Student: The target is a C-phycocyanin linker protein from Cyanophyceae, possibly just one domain of it: MVGLAEASRLGIRAFEESERVELRPNFTESDVQAVILTAYRQVMGNEHLMQRERLTSAESLLRQGEITVRDFVRALAVSELYRKKFFYGNSQVRFIELNYKHLLGRAPYDESEIAFHVDLYNEEGYEAEINSYLDSPEYLESFGENVVPYYRGFATQRGQWTVGFNRM

The starting binder is this nanobody: EVQLVESGGGLVQPGGSLRLSCAASGFTVSSYVMAWFRQAPGKEREFVAESSRRGGTDYGASVVGRFTMSRDDSKNTVYLQMNSLRAEDTAVYYCAASDGYSGSAPFAYWGQGTLVTVSS

Numbering each chain sequentially, without an antibody scheme, where do they meet?

Tutor: The structures and outcomes here, including every statement about binding, come from computation rather than experiment. The binder's CDR2 meets an acidic target stretch containing Glu123, Glu124 and Glu127, while its Val33 in CDR1 rests on target Tyr121 and Asn122. CDR3 lies along target Phe87, Tyr88 and Ser91 and reaches Val118. In the framework, Phe37 and Phe47 lean on target Tyr88, and Glu44 pairs with target Lys84. Each round mutates the best binder so far, which we call the reference.

Student: What comes of Ser104 to Asn with Phe107 to His, both in CDR3?

Tutor: The modelled interface deteriorates sharply. Ser104 has a backbone hydrogen bond with target Ser91, and Phe107 sits against target Phe87. The variant has no reliable placement, so its contacts are unknown. Polar histidine may suit that aromatic neighbour poorly, but the two mutations cannot be separated.

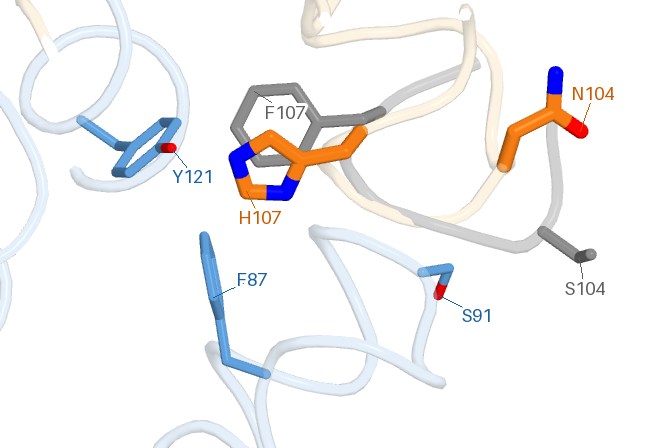
Ser104 to Asn and Phe107 to His near target Phe87, Ser91 and Tyr121, with old side chains gray, new ones orange and target residues blue. Each close-up shows one of several predicted models, with close polar atoms joined by dashes; the description keeps to bonds found in a majority of the models.

Student: And Glu50 to Ala with Arg54 to Asn, in CDR2?

Tutor: That is predicted to be deleterious. Glu50 hydrogen-bonds to target Tyr121 and the Tyr126 backbone, while Arg54 forms salt bridges with target Glu123 and Glu124. No trustworthy complex emerges, but alanine's side chain cannot hydrogen-bond and asparagine has no charge, so either loss could matter.

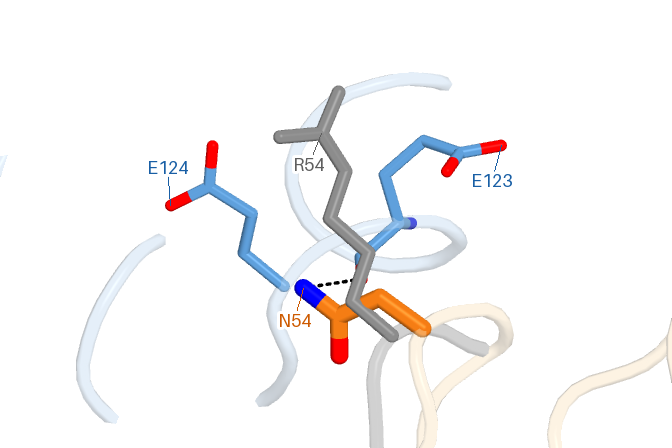
Arg54 to Asn beside target Glu123 and Glu124.

Student: How about Gly100 to Tyr and Ala105 to Pro, in CDR3?

Tutor: The modelled interface improves, and this becomes the reference. Tyr100, like the glycine, only grazes the target. Pro105 settles against target Asn90, which alanine merely brushes, and its ring may steady the loop. Elsewhere, binder Asp58 trades its salt bridge with target Arg83 for hydrogen bonds to the backbone of Tyr126 and Glu127.

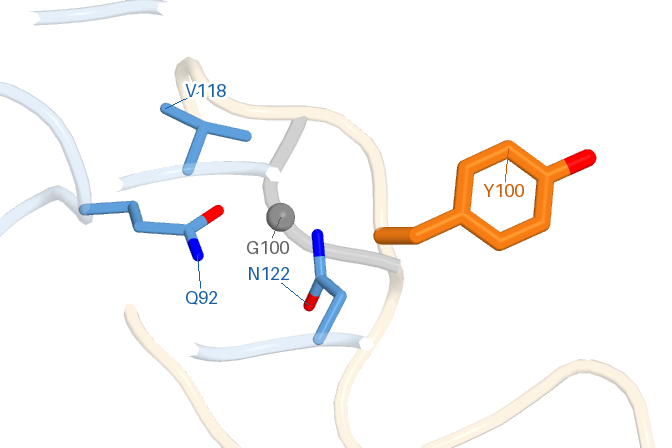
Gly100 to Tyr near target Gln92, Val118 and Asn122.

Student: What about Ser98 to Tyr with Phe107 to Val?

Tutor: The pair is predicted to be strongly deleterious, with no dependable pose. Ser98 in CDR3 lightly touches target Tyr121, where another ring may not fit. Valine offers target Phe87 much less surface than Phe107 does.

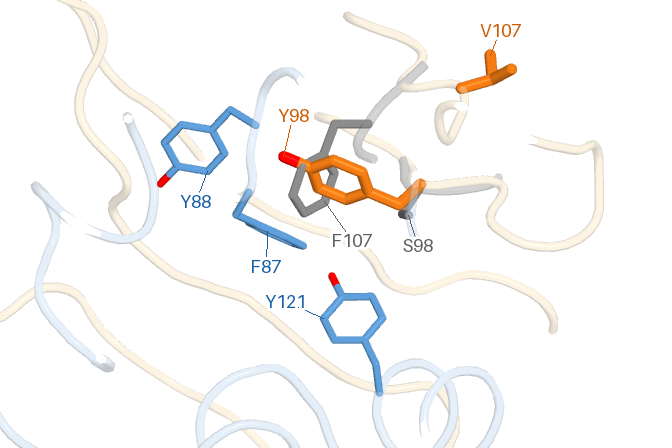
Phe107 to Val and Ser98 to Tyr, overlaid on the reference pose, with target Phe87, Tyr88 and Tyr121.

Student: Suppose Gly56 goes to Thr in CDR2, with Ser104 to Asn.

Tutor: That is predicted to be beneficial, and both carry forward. Gly56 has no lasting contact, whereas Thr56 lies against target Glu124 and hydrogen-bonds to it. Position 104 skims target Asn90, Ser91 and Gln92 either way, and binder Phe107 gains contact with target Tyr88. Asparagine's acceptability here casts suspicion on His107 in the first round, although the background differs.

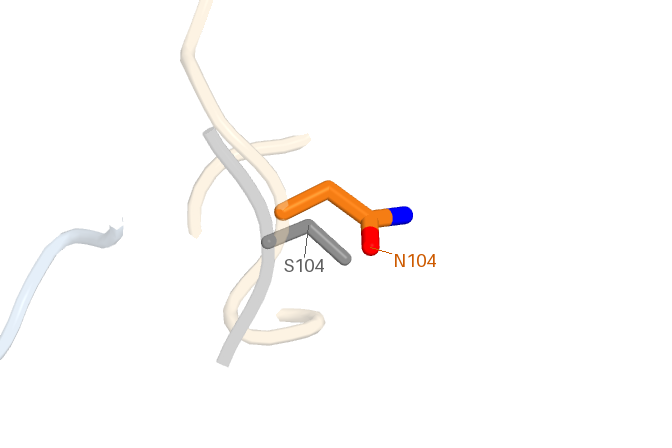
Ser104 to Asn, with no target residue near enough to be drawn.

Student: What happens with Val33 to Gln and Pro105 to Asn?

Tutor: The modelled interface deteriorates badly, leaving the binder's position uncertain. Val33 fits against target Tyr121 and Asn122, and Pro105 against target Gly89 and Asn90. Flexible polar groups may be poor substitutes for these compact nonpolar ones.

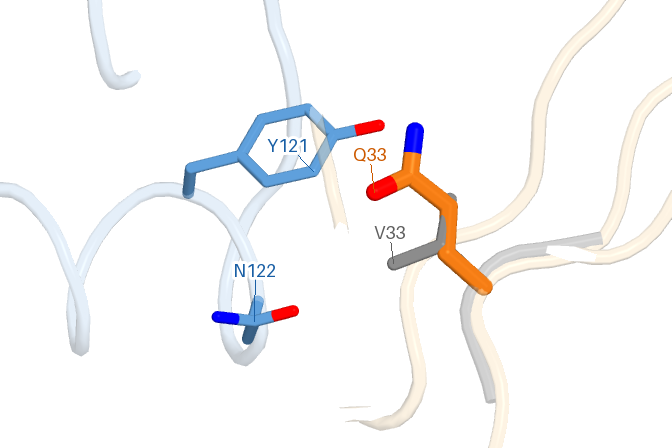
Val33 to Gln, overlaid on the reference pose, with target Tyr121 and Asn122.

Student: And Val33 to Asn with Pro105 to Phe?

Tutor: This too is predicted to be highly deleterious, without a credible complex. A shorter amide at 33 and a hydrophobic ring at 105 do not rescue the pair. Their target neighbours may need the shapes of valine and proline, though either mutation could be responsible.

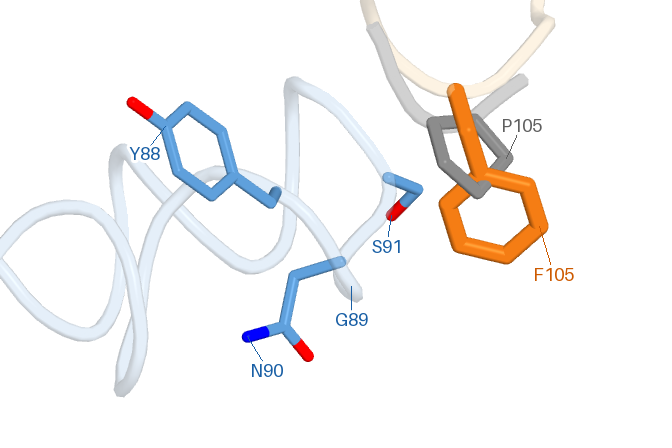
Pro105 to Phe beside target Tyr88, Gly89, Asn90 and Ser91.

Student: How does Ser52 to Glu with Thr56 to Tyr fare in CDR2?

Tutor: The modelled interface deteriorates greatly, and no pose can be trusted. Ser52 hydrogen-bonds to the backbone of target Glu123, and both original residues touch target Glu124. Glutamate would bring negative charge to an acidic patch, and tyrosine may crowd it.

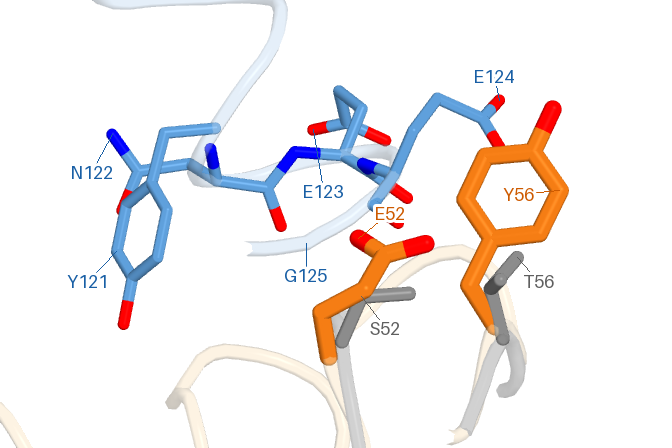
Ser52 to Glu and Thr56 to Tyr, overlaid on the reference pose, with target Tyr121 through Gly125.

Student: What of Thr56 to His with Ser98 to Tyr?

Tutor: They are predicted to be very deleterious, again with no settled placement. Histidine may not reproduce threonine's fit against target Glu124. Tyr98 now features in two poor variants, suggesting limited room by target Tyr121, though it never appears alone.

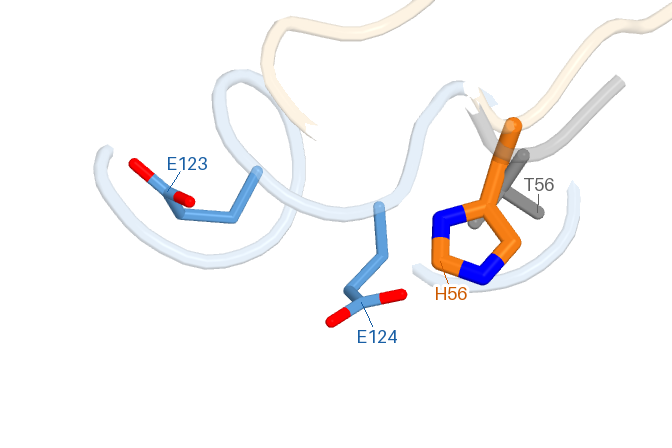
Thr56 to His near target Glu123 and Glu124.

Student: What if Tyr100 returns to Gly while Ser102 goes to Pro, in CDR3?

Tutor: The modelled interface improves, giving a new reference. Ser102 has no steady partner, but Pro102 nestles against target Gln92 and Val118, with backbone hydrogen bonds to Gln92 and Val93. Proline may hold the loop in a suitable shape, and Gly100 gives up only glancing contact. Binder Arg53 gains packing on target Glu123, while Arg54 loses its salt bridge there and Phe107 leaves target Phe87 and Tyr88.

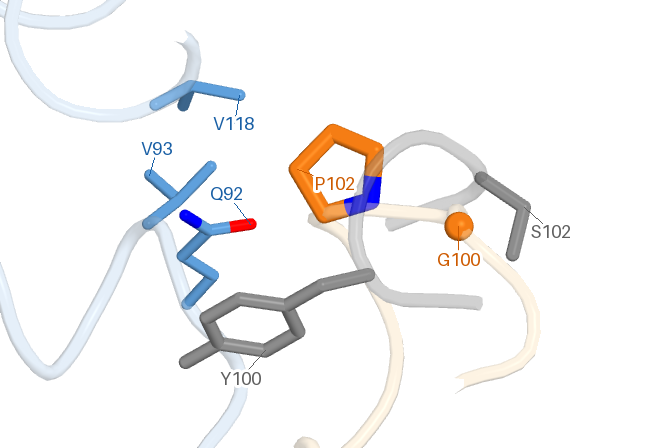
Ser102 to Pro and Tyr100 to Gly, with the old binder overlaid on the new pose, near target Gln92, Val93 and Val118.

Student: And Glu50 to Val with Asp58 to His, in CDR2?

Tutor: That is predicted to be severely deleterious, with no reliable structure. Valine cannot keep Glu50's hydrogen bonds to target Tyr121 and Tyr126. Histidine would remove Asp58's like-charge encounter with target Glu127, but might also disturb its bonds to the target backbone.

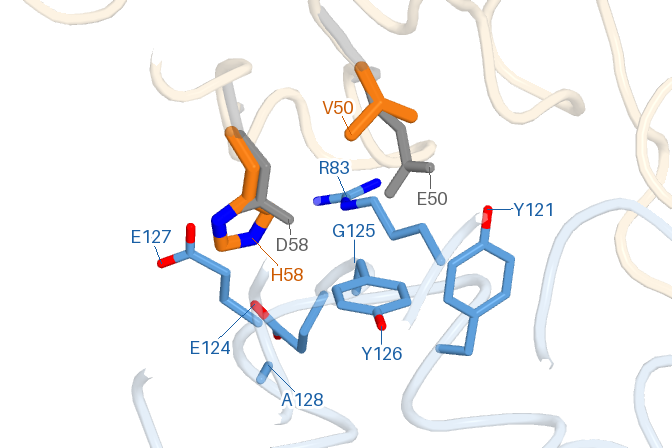
Asp58 to His and Glu50 to Val, overlaid on the reference pose, with target residues including Arg83, Tyr121, Tyr126 and Glu127.

Student: How about Asp58 to Glu with Pro102 to Leu?

Tutor: The modelled interface deteriorates. Glu58 keeps the backbone bonds and reaches target Arg83 for a salt bridge, though it remains near negative Glu127. Leu102 touches target Val93 but loses proline's hydrogen bonds and its packing on Gln92 and Val118. Those losses plausibly outweigh the new bridge.

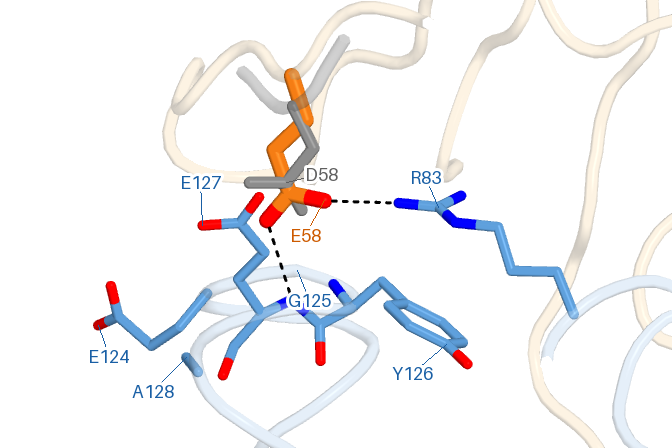
Asp58 to Glu among target Arg83 and Glu124 through Ala128.

Student: What about Glu50 to Trp with Asp58 to His?

Tutor: The pair is predicted to be heavily deleterious, and the pose is unresolved. Tryptophan is bulky and lacks the carboxylate that engages target Tyr121 and Tyr126. Since His58 also accompanies Val50, blame remains shared.

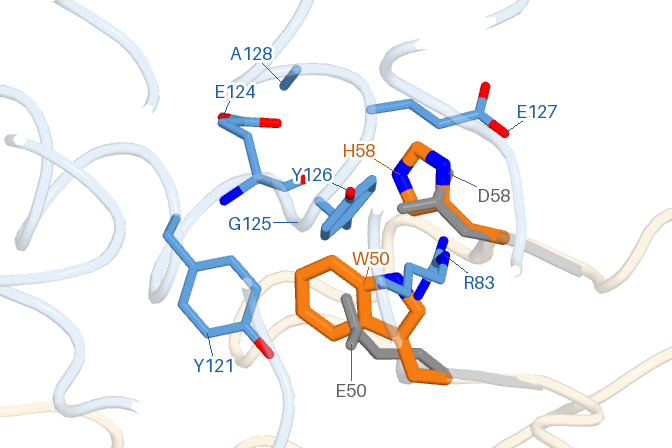
Glu50 to Trp and Asp58 to His, overlaid on the reference pose, with target residues including Arg83, Tyr121, Tyr126 and Glu127.

Student: And Asp58 to Lys with Pro106 to Ile?

Tutor: The modelled interface deteriorates steeply, with no convincing placement. Lysine could complement target Glu127, but would also approach positive Arg83. In CDR3, isoleucine replaces a rigid proline seated on target Phe87 and Tyr88, possibly unsettling the loop.

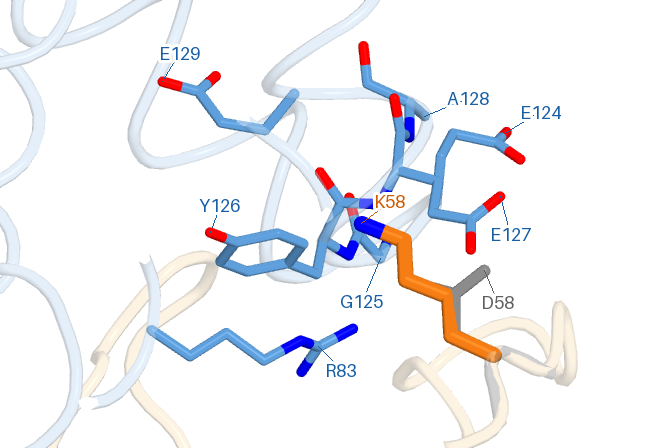
Asp58 to Lys, overlaid on the reference pose, with target Arg83 and Glu124 through Glu129.

Student: What follows from Thr56 to Ile and Asp58 to Phe?

Tutor: They are predicted to be beneficial and enter the reference. Ile56 still rests on target Glu124, without threonine's hydrogen bond. Phe58 exchanges aspartate's backbone bonds for packing across target Val78, Arg83, Tyr126 and Glu127, probably helped by shedding the like charge. Binder Glu50 gains a salt bridge with target Arg83, and Phe107 regains target Tyr88, although Arg53 and Arg54 lose some contact with target Glu123.

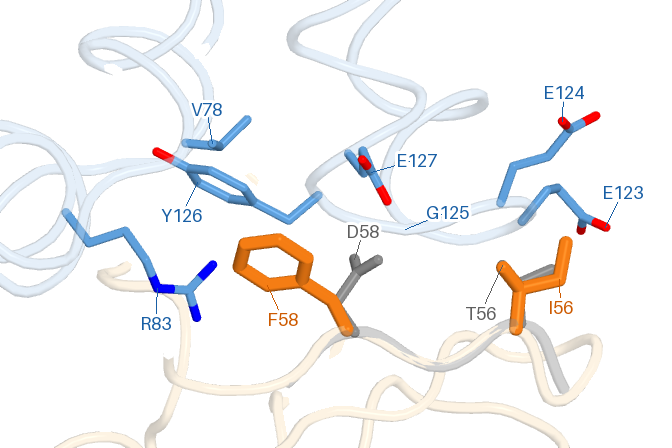
Asp58 to Phe and Thr56 to Ile with target Val78, Arg83 and Glu123 through Glu127.

Student: How do Pro102 to Leu and Asn104 to Tyr do?

Tutor: The modelled interface deteriorates substantially, and the binder shifts. Leu102 again holds only target Val93. Tyr104 loses the backbone hydrogen bond that Asn104 now makes with target Gln92, and just brushes Asn90 and Ser91. Binder Pro105 and Phe107 also come away from target Asn90 and Tyr88, respectively, suggesting that the loop's contacts depend on one another.

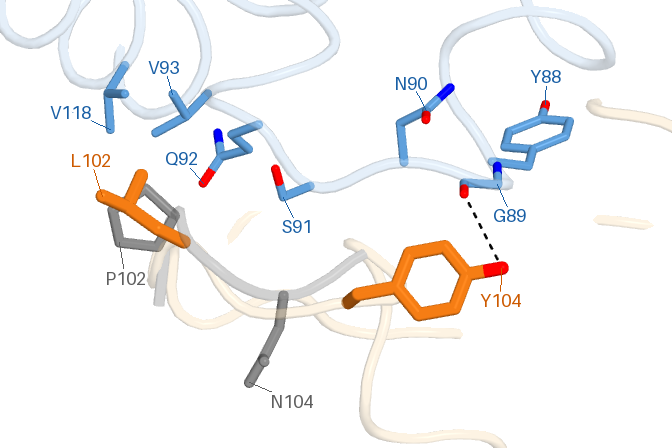
Pro102 to Leu and Asn104 to Tyr with target Tyr88 through Val93 and Val118.

Student: And Ile56 to Leu with Pro105 to Gly?

Tutor: That is predicted to be markedly deleterious, with no dependable complex. Leucine changes the branching against target Glu124. Glycine removes the ring touching target Asn90 and frees the backbone, which seems the greater disturbance.

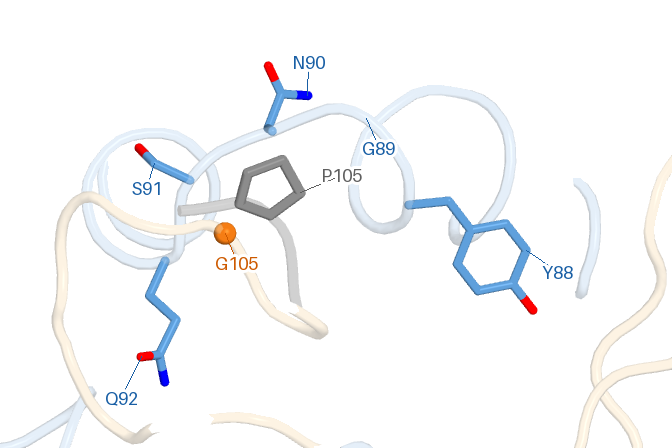
Pro105 to Gly beside target Tyr88 through Gln92.

Student: What about Glu50 to Leu with Ile56 to Asn?

Tutor: The modelled interface deteriorates drastically, leaving placement uncertain. Leucine can supply neither Glu50's salt bridge with target Arg83 nor its hydrogen bonds to Tyr121 and Tyr126. Asparagine may also fit target Glu124 less well than isoleucine.

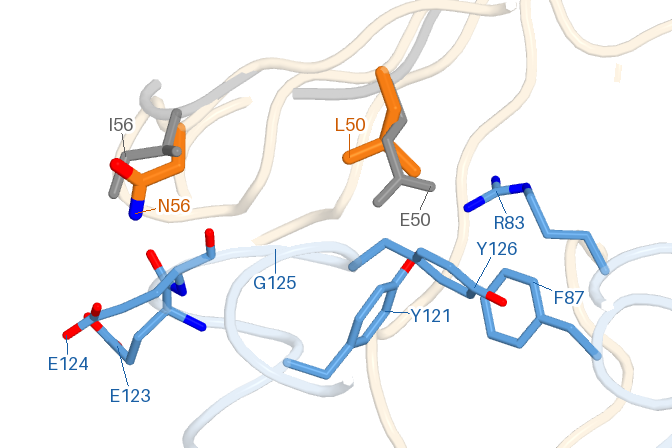
Glu50 to Leu and Ile56 to Asn, overlaid on the reference pose, with target residues including Arg83, Tyr121, Glu124 and Tyr126.

Student: Which design is best overall?

Tutor: The one from round fifteen, with Ile56, Phe58, Pro102, Asn104 and Pro105. Its interface is confidently modelled and predicted to be far better than the starting one: EVQLVESGGGLVQPGGSLRLSCAASGFTVSSYVMAWFRQAPGKEREFVAESSRRGITFYGASVVGRFTMSRDDSKNTVYLQMNSLRAEDTAVYYCAASDGYPGNPPFAYWGQGTLVTVSS

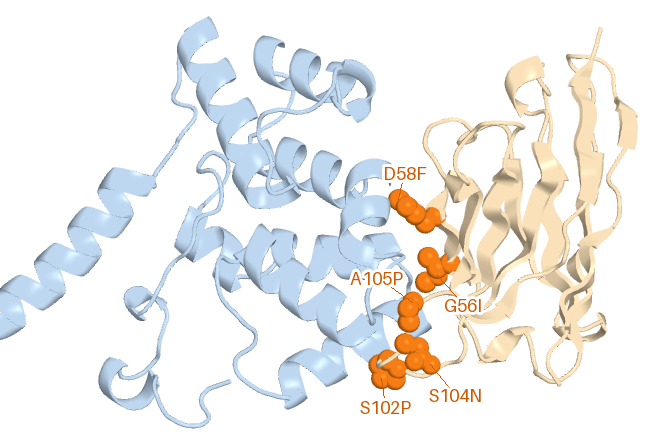
The final complex, with the target pale blue, the binder pale orange and side chains that differ from the start as orange spheres.

Student: So what does this target want from a binder?

Tutor: The predictions favor a polar anchor surrounded by close packing, though paired mutations leave individual credit uncertain. In CDR2, keep Glu50 for target Arg83, Tyr121 and Tyr126, and small Ser52 and positive Arg53 by target Glu123. Beta-branched threonine or isoleucine at 56 suits target Glu124, and phenylalanine at 58 covers the patch between target Val78 and Glu127.

In CDR3, they favor prolines at 102, 105 and 106 along the target's Phe87 to Val93 stretch, with Asn104 by target Gln92 and Phe107 by target Tyr88. Compact Val33 belongs against target Tyr121, and the unchanged framework residues Phe37, Glu44 and Phe47 complete the interface. They count against replacing Glu50 with a hydrophobic residue, giving up those prolines or Phe107, and introducing an amide at 33, an acid at 52 or tyrosine at 98.